# Designing a minibinder for a greasy helical face on a bacterial hydrolase

The problem at this site is to cover a broad, oily surface without ignoring the charges around it. The target is L-2-amino-thiazoline-4-carboxylic acid hydrolase from Eubacteriales, and the sequence shown may be one domain of it. Structures and outcomes alike are computed, not measured: each effect comes from comparing how a structure prediction model scores the interface with and without the edit.

Target sequence: MKSAIKILDSKKEFREEIEKILEKKQCEELWHRAASRLNSYLERYKDLPEGVRSHTDEKIFPAAAMYLSAKEFMTDEQAYSVIENSSIKICNKIGPLKALMKIPFMPGLFIKMWDIVTKKSFGSACGFENRFYPKEKGAYRMDILECPYCRYFTELGCPELTKIFCENDERVYGDLPGIVFERKGTLGKGADRCDFYIRKT

Starting binder sequence: FFFAAIDEFLVVLLKLAIKELKKMIDEGDDVDEEILKIFREFQGIFKEFVENSDGDDEVVEELLKRMIDAFERIYKLFQKRKKKS

Backbone model:
Amino acid sequence: MKSAIKILDSKKEFREEIEKILEKKQCEELWHRAASRLNSYLERYKDLPEGVRSHTDEKIFPAAAMYLSAKEFMTDEQAYSVIENSSIKICNKIGPLKALMKIPFMPGLFIKMWDIVTKKSFGSACGFENRFYPKEKGAYRMDILECPYCRYFTELGCPELTKIFCENDERVYGDLPGIVFERKGTLGKGADRCDFYIRKT
Amino acid sequence: FFFAAIDEFLVVLLKLAIKELKKMIDEGDDVDEEILKIFREFQGIFKEFVENSDGDDEVVEELLKRMIDAFERIYKLFQKRKKKS
Repeated sequence: MKSAIKILDSKKEFREEIEKILEKKQCEELWHRAASRLNSYLERYKDLPEGVRSHTDEKIFPAAAMYLSAKEFMTDEQAYSVIENSSIKICNKIGPLKALMKIPFMPGLFIKMWDIVTKKSFGSACGFENRFYPKEKGAYRMDILECPYCRYFTELGCPELTKIFCENDERVYGDLPGIVFERKGTLGKGADRCDFYIRKT
Repeated sequence: FFFAAIDEFLVVLLKLAIKELKKMIDEGDDVDEEILKIFREFQGIFKEFVENSDGDDEVVEELLKRMIDAFERIYKLFQKRKKKS
């Protein structure tokens, strides 16, 4: 079981973003406050299933803890930007993926990867409610009707953060060679579902 | 939401890519020591990537770049040899 401070320390992008706004002493005060808040979330939700904790403990709770703590040191808009810009930096790390996707058999593998990962890590064992569709040649379709990101950000009082995580999908997948990524709605933007449809060109 | 498991996504995708490259090598008429050497390099870097997937961001990014470079080199060699046949 990882401690709150170890989890937070691994979020280097958060530290980089707050350092753009705050002096060093304030950054350390903010970091301590966020670690304390994260610890309280980990204790409050310690009995969640392991599949759900893979999303809450490493992704949802650290973002909520940092965001809500940062609002005590900066404007609401600045606190939101800490989370959003950190996410964008992480999205940029897979820039080399575009080169890989130019290889003709990679779009087919990408679709197969989506099938595998959504069922393993974004299914009911992980707190998601899905609609899976019959297999379609050269495409993958799946809806998310309920998800732990929407649920727990709302429960923690920061539902606006869900949109950041929804938008990252478009940043990464919306411009890959050989792939058409379609999603008309997202839970984070108020739709009744995230309706993923991904196909080879 | 899907992006939130980026390390798992990349591991699965790269495993599938290794499987496909192995299939091309096993079925190919024009496989040589250069292709085999680069394939072994790719596999070694992938193993290191998996072992360090939750490590330092700079290390992870460098390993990913090296794997993609090796992958592109193998694919270019297959294309070059295919044109000669």

Much of the target's face is helical, with Leu97, Leu109, Met113, Ile116 and Val117 offering greasy side chains. Lys93, Lys112, Lys120 and Glu13 add charge, and the strands and loops bring further apolar and aromatic groups. The binder meets this face mainly with its first and third helices. In each step, one edit is tried on the incumbent, the best design so far, which at first is the starting design.

## 1. F3L

The edit replaces Phe3, near the start of the binder's first helix, with leucine. It ranks about the same as the incumbent, which stays. Phe3 rests against the target's Ile90. Leu3 keeps that contact and adds Cys91, Asn168 and Val172, along with a hydrogen bond from its backbone to Asp169. Leucine is still greasy, which may be why the exchange is neutral, though the contacts alone would suggest a gain.

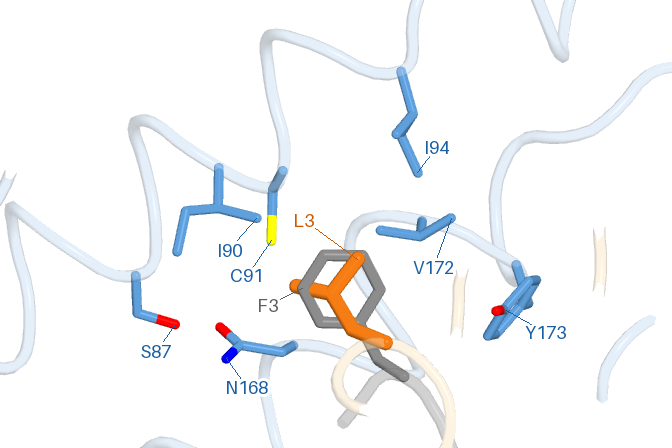
Close-up of F3L, with the old side chain in gray, the new one in orange and target residues including Ile90, Asn168 and Val172 in blue. Only one of the repeated predictions is pictured each time, with dashes for its possible hydrogen bonds; the description keeps to bonds found in a majority of the models.

## 2. F9L

Phe9, further along the first helix, becomes leucine. The result is level with the incumbent, and the edit is not kept. Phe9 touches the target's Leu97, Phe110, Met113 and Tyr173. Leu9 holds on to Met113 and Tyr173 and trades the other two for Trp114 and Val117. One apolar side chain takes over from another on an apolar patch, which plausibly explains the even result.

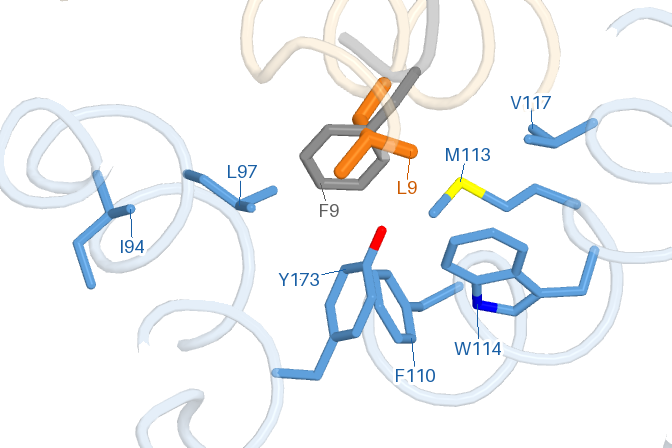
Close-up of F9L, with target residues including Leu97, Phe110, Met113 and Tyr173.

## 3. D57K

Here Asp57, at the start of the binder's third helix, turns into lysine, reversing its charge. The two designs rank about the same, so the incumbent remains. Asp57 forms a salt bridge with the target's Lys93 but also sits close to Glu13, a like charge. Lys57 pairs with Glu13 instead and gives up the bridge to Lys93. One charge pair replaces another, which probably leaves little net change.

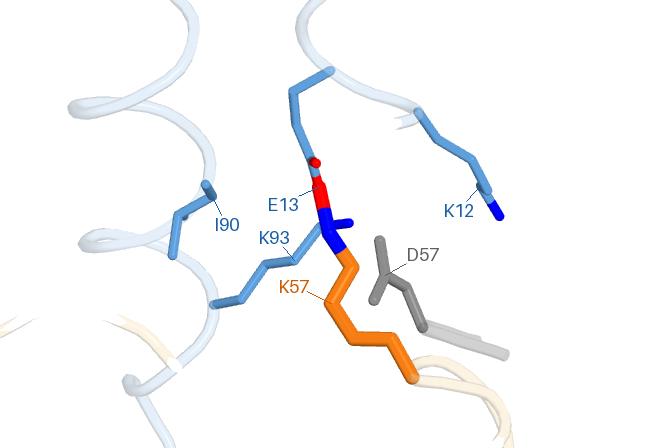
Close-up of D57K, with target residues including Glu13 and Lys93.

## 4. I68V

The edit trims Ile68, in the third helix, to valine. It ranks better and becomes the new incumbent, so Val68 is carried forward. Both side chains lie against the target's Pro96, and with valine in place the binder's Leu64 reaches Pro96 too. The slightly smaller side chain may simply fit better here, but the contacts show only a modest difference.

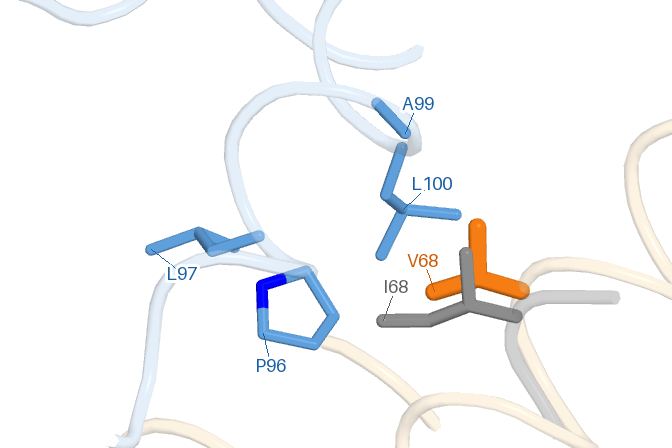
Close-up of I68V, with target residues Pro96, Leu97, Ala99 and Leu100.

## 5. L13V

Leu13, in the middle of the first helix, is shortened to valine. This ranks far worse, and the incumbent keeps its leucine. Leu13 reaches the target's Met106, Leu109, Phe110 and Met113, whereas Val13 touches only Leu109 and Met113. The binder's Phe1 also loses its contact with Cys147, among others. A likely reason is that valine is too small to fill the greasy space that leucine occupies.

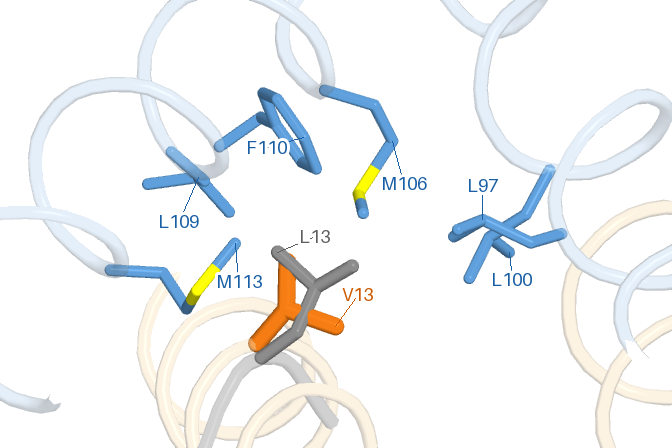
Close-up of L13V, with target residues including Met106, Leu109, Phe110 and Met113.

## 6. L16D

One turn further along the same helix, Leu16 gives way to aspartate. The edited design ranks far worse and is set aside. Leu16 lies among the target's Leu109, Lys112, Met113 and Ile116; Asp16 keeps only Leu109. The natural inference is that a charged side chain is poorly suited to a mostly apolar patch. Lys112 is nearby, but no salt bridge to it appears.

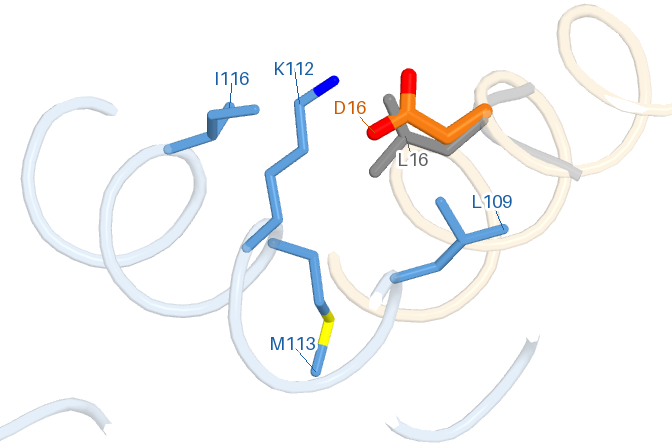
Close-up of L16D, with target residues Leu109, Lys112, Met113 and Ile116.

## 7. D57E

Position 57 comes up again, this time with glutamate in place of aspartate. The ranking is about the same, and Asp57 stays. Asp57 both touches and bridges the target's Lys93. Glu57 still touches Lys93 but no longer forms the salt bridge, and it remains close to the like-charged Glu13. Since reversing the charge in step 3 is also neutral, this spot probably contributes little to the predicted binding.

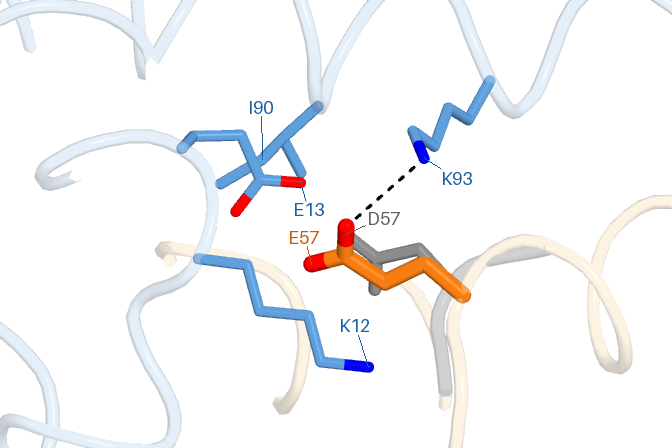
Close-up of D57E, with target residues including Glu13 and Lys93.

## 8. E72L

In the third helix, Glu72 is exchanged for leucine. It ranks level with the incumbent, which goes on unchanged. Glu72 makes only marginal contact with the target's Ala99 and Ile103, while Leu72 settles firmly against both. That looks like a gain for a greasy side chain, yet small contacts disappear elsewhere, including one between the binder's Leu16 and the target's Ile116. These losses may offset it.

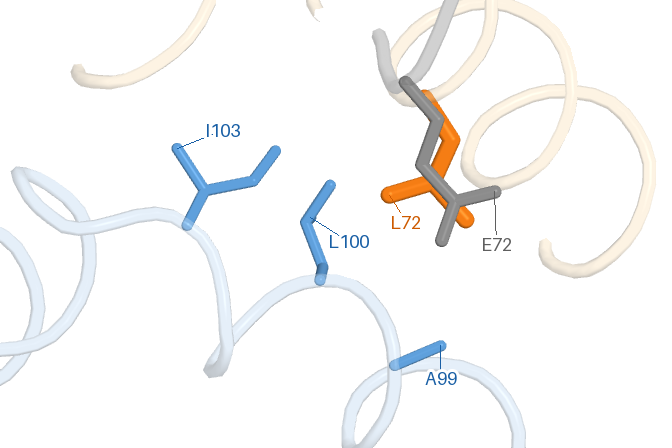
Close-up of E72L, with target residues Ala99, Leu100 and Ile103.

## 9. L64R

The edit puts arginine in place of Leu64, also in the third helix. It ranks far worse, and Leu64 is retained. Leu64 sits against the target's Pro96; Arg64 leaves the proline and lies beside Lys93. Placing a positive side chain next to a positive lysine, at the cost of an apolar contact, is a plausible reason for the drop. Contacts made by the binder's Phe1 and Phe2 are lost as well.

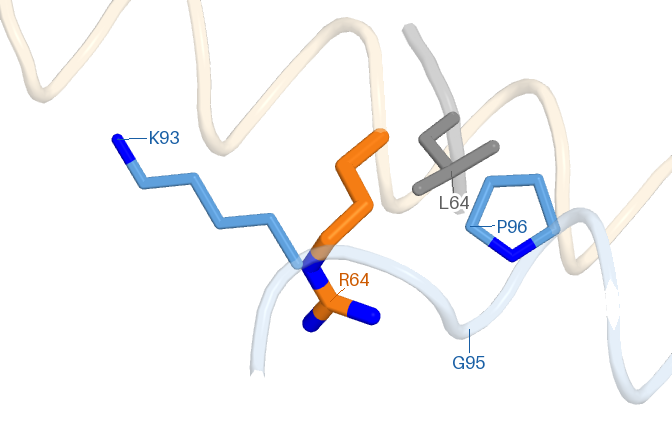
Close-up of L64R, with the old binder laid onto the new pose and target residues Lys93, Gly95 and Pro96.

## 10. V12L

Val12, on the first helix beside Leu13, is enlarged to leucine. The outcome is far worse than the incumbent, so valine stays. Val12 touches the target's Met113, Ile116 and Val117, and Leu12 keeps the first two but loses Val117. Both residues are apolar, so greasiness is not the issue; the added bulk may be hard to accommodate. The listed contacts alone hardly account for so large a fall.

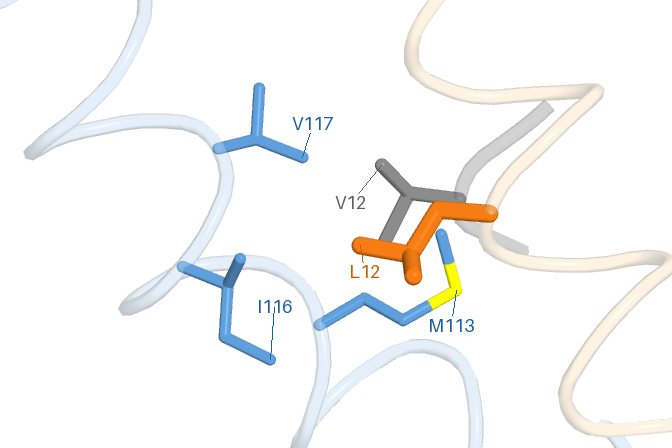
Close-up of V12L, with target residues Met113, Ile116 and Val117.

## 11. F3A

Position 3 returns, now with alanine replacing Phe3. This ranks better, and Ala3 joins Val68 in the new incumbent. In the design being edited, Phe3 touches the target's Ile90, Cys91, Ile94, Asn168 and Val172. Ala3 keeps only Asn168 and Val172, plus the backbone hydrogen bond to Asp169. Elsewhere, the binder's Asp7 gains a salt bridge with Lys93. Perhaps a bulky side chain is not needed here, which would also fit the neutral leucine of step 1.

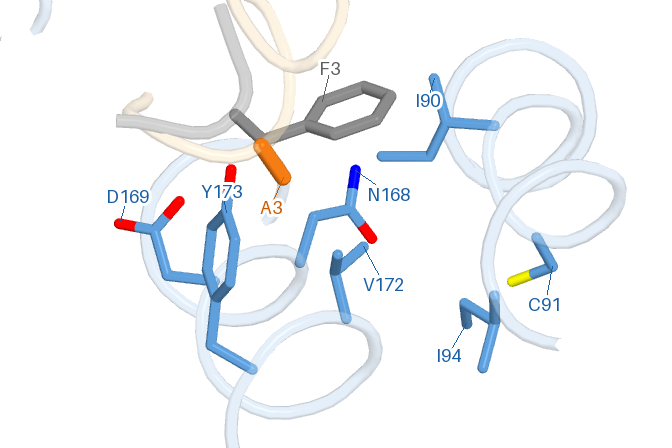
Close-up of F3A, with target residues including Ile90, Ile94, Asn168, Asp169 and Val172.

## 12. F1S

The binder's first residue, Phe1, becomes serine. The design ranks worse, and Phe1 is kept. Phe1 nestles among the target's Phe122, Phe128, Ile144, Tyr149, Cys166, Cys194 and Phe196, while its backbone hydrogen-bonds with Phe165 and Asp169. Ser1 retains only Tyr149. A small polar side chain probably cannot replace a large aromatic one in such apolar surroundings. Asp7 also loses its bridge to Lys93, though Asp57 gains one.

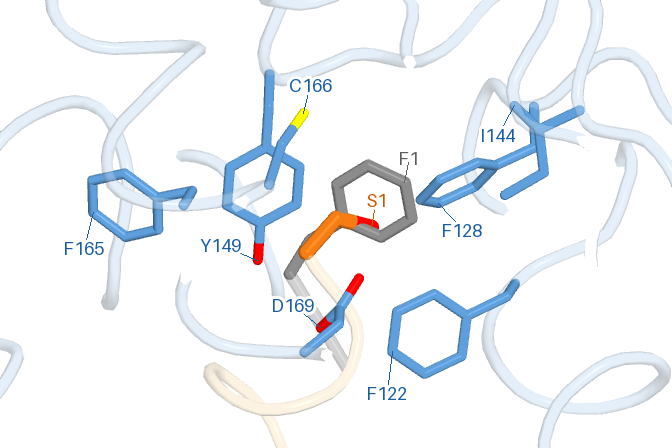
Close-up of F1S, with target residues including Phe122, Phe128, Ile144, Tyr149 and Phe165.

## 13. E62R

Glu62, in the third helix, is changed to arginine, another charge reversal. It ranks about the same, and the incumbent carries on with glutamate. Neither Glu62 nor Arg62 makes a lasting contact with the target, so a neutral result is unsurprising. The neighbouring binder residues Glu61 and Lys65 pick up contacts with Asn92 and Pro96, with no visible benefit to the ranking.

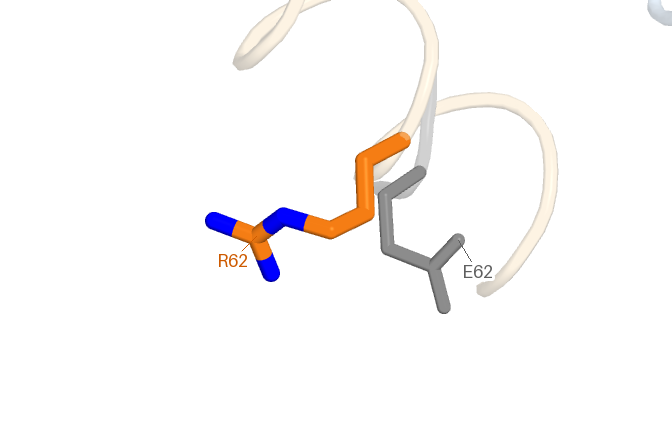
Close-up of E62R, where no target residue is close enough to be drawn.

## 14. F2L

Phe2, where the first helix begins, is replaced by leucine. The edit ranks worse and is not adopted. Phe2 touches the target's Trp114, Phe122, Ile144, Asp169 and Phe196, and its backbone hydrogen-bonds to Asp169 and Tyr173. Leu2 loses Ile144 and the bond to Tyr173 but keeps the rest. Leucine is greasy but smaller and not aromatic, so it may fill this pocket less completely.

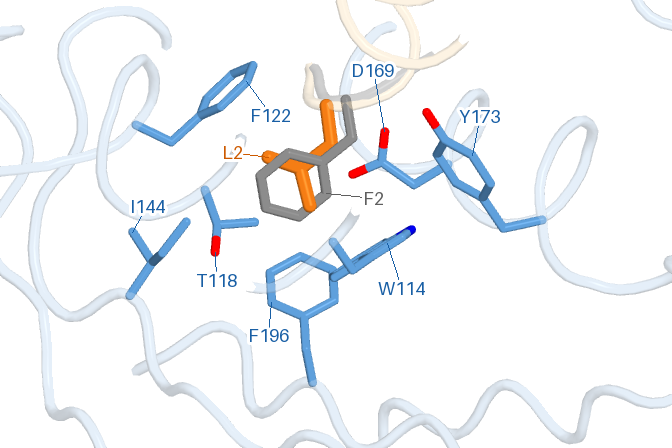
Close-up of F2L, with target residues including Trp114, Phe122, Ile144, Tyr173 and Phe196.

## 15. F71I

The edit swaps Phe71, in the third helix, for isoleucine. It ranks better and is carried forward. Phe71 touches the target's Leu100, Ile103, Phe105 and Met106; Ile71 keeps only Ile103 and Phe105. Meanwhile, the binder's Leu13 gains Leu100 and its Leu21 gains Phe105. A smaller apolar side chain may let these neighbours settle closer, but the contacts do not settle the matter.

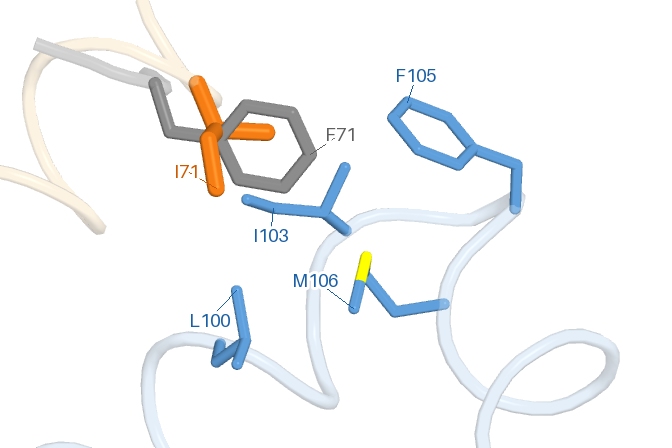
Close-up of F71I, with target residues Leu100, Ile103, Phe105 and Met106.

## The final design

The best design carries three edits, I68V, F3A and F71I, and ranks far better than the start. Its modelled interface is predicted with confidence, but whether it binds in reality is unknown.

Final binder sequence: FFAAAIDEFLVVLLKLAIKELKKMIDEGDDVDEEILKIFREFQGIFKEFVENSDGDDEVVEELLKRMVDAIERIYKLFQKRKKKS

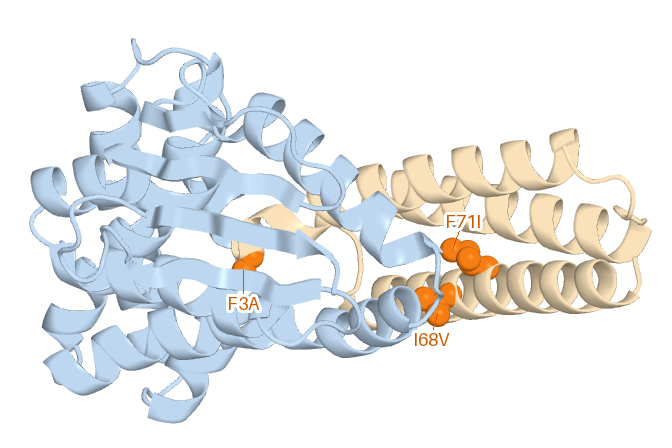
The whole final complex, with the target in pale blue, the binder in pale orange and the side chains that differ from the start as orange spheres.

## What this target wants from a binder

The predictions favor a first helix that presents apolar side chains of well-chosen size. Position 13 wants leucine, since valine falls short among Met106, Leu109, Phe110 and Met113. Position 12 wants valine and does not tolerate leucine. Position 16 needs a greasy residue, and aspartate there is costly. Position 9 accepts either phenylalanine or leucine.

At the binder's front end, the predictions favor phenylalanine at positions 1 and 2, facing an apolar and aromatic pocket that includes Phe122, Ile144 and Phe196. Position 3 is different: alanine ranks better than phenylalanine, while leucine is merely neutral on the starting design.

On the third helix, position 64 should stay apolar beside Pro96, and arginine near Lys93 is best avoided. Valine at 68 and isoleucine at 71 are favored over their larger predecessors, though the contacts explain neither gain fully. Charge matters less at position 57, where aspartate, glutamate and lysine rank alike, and at 62, which lies away from the target. Leucine at 72 adds contact but no gain in rank. The broader lesson is that the predictions reward fit over sheer contact: more touching residues do not always mean a better rank, and a smaller side chain can help at one position and ruin another.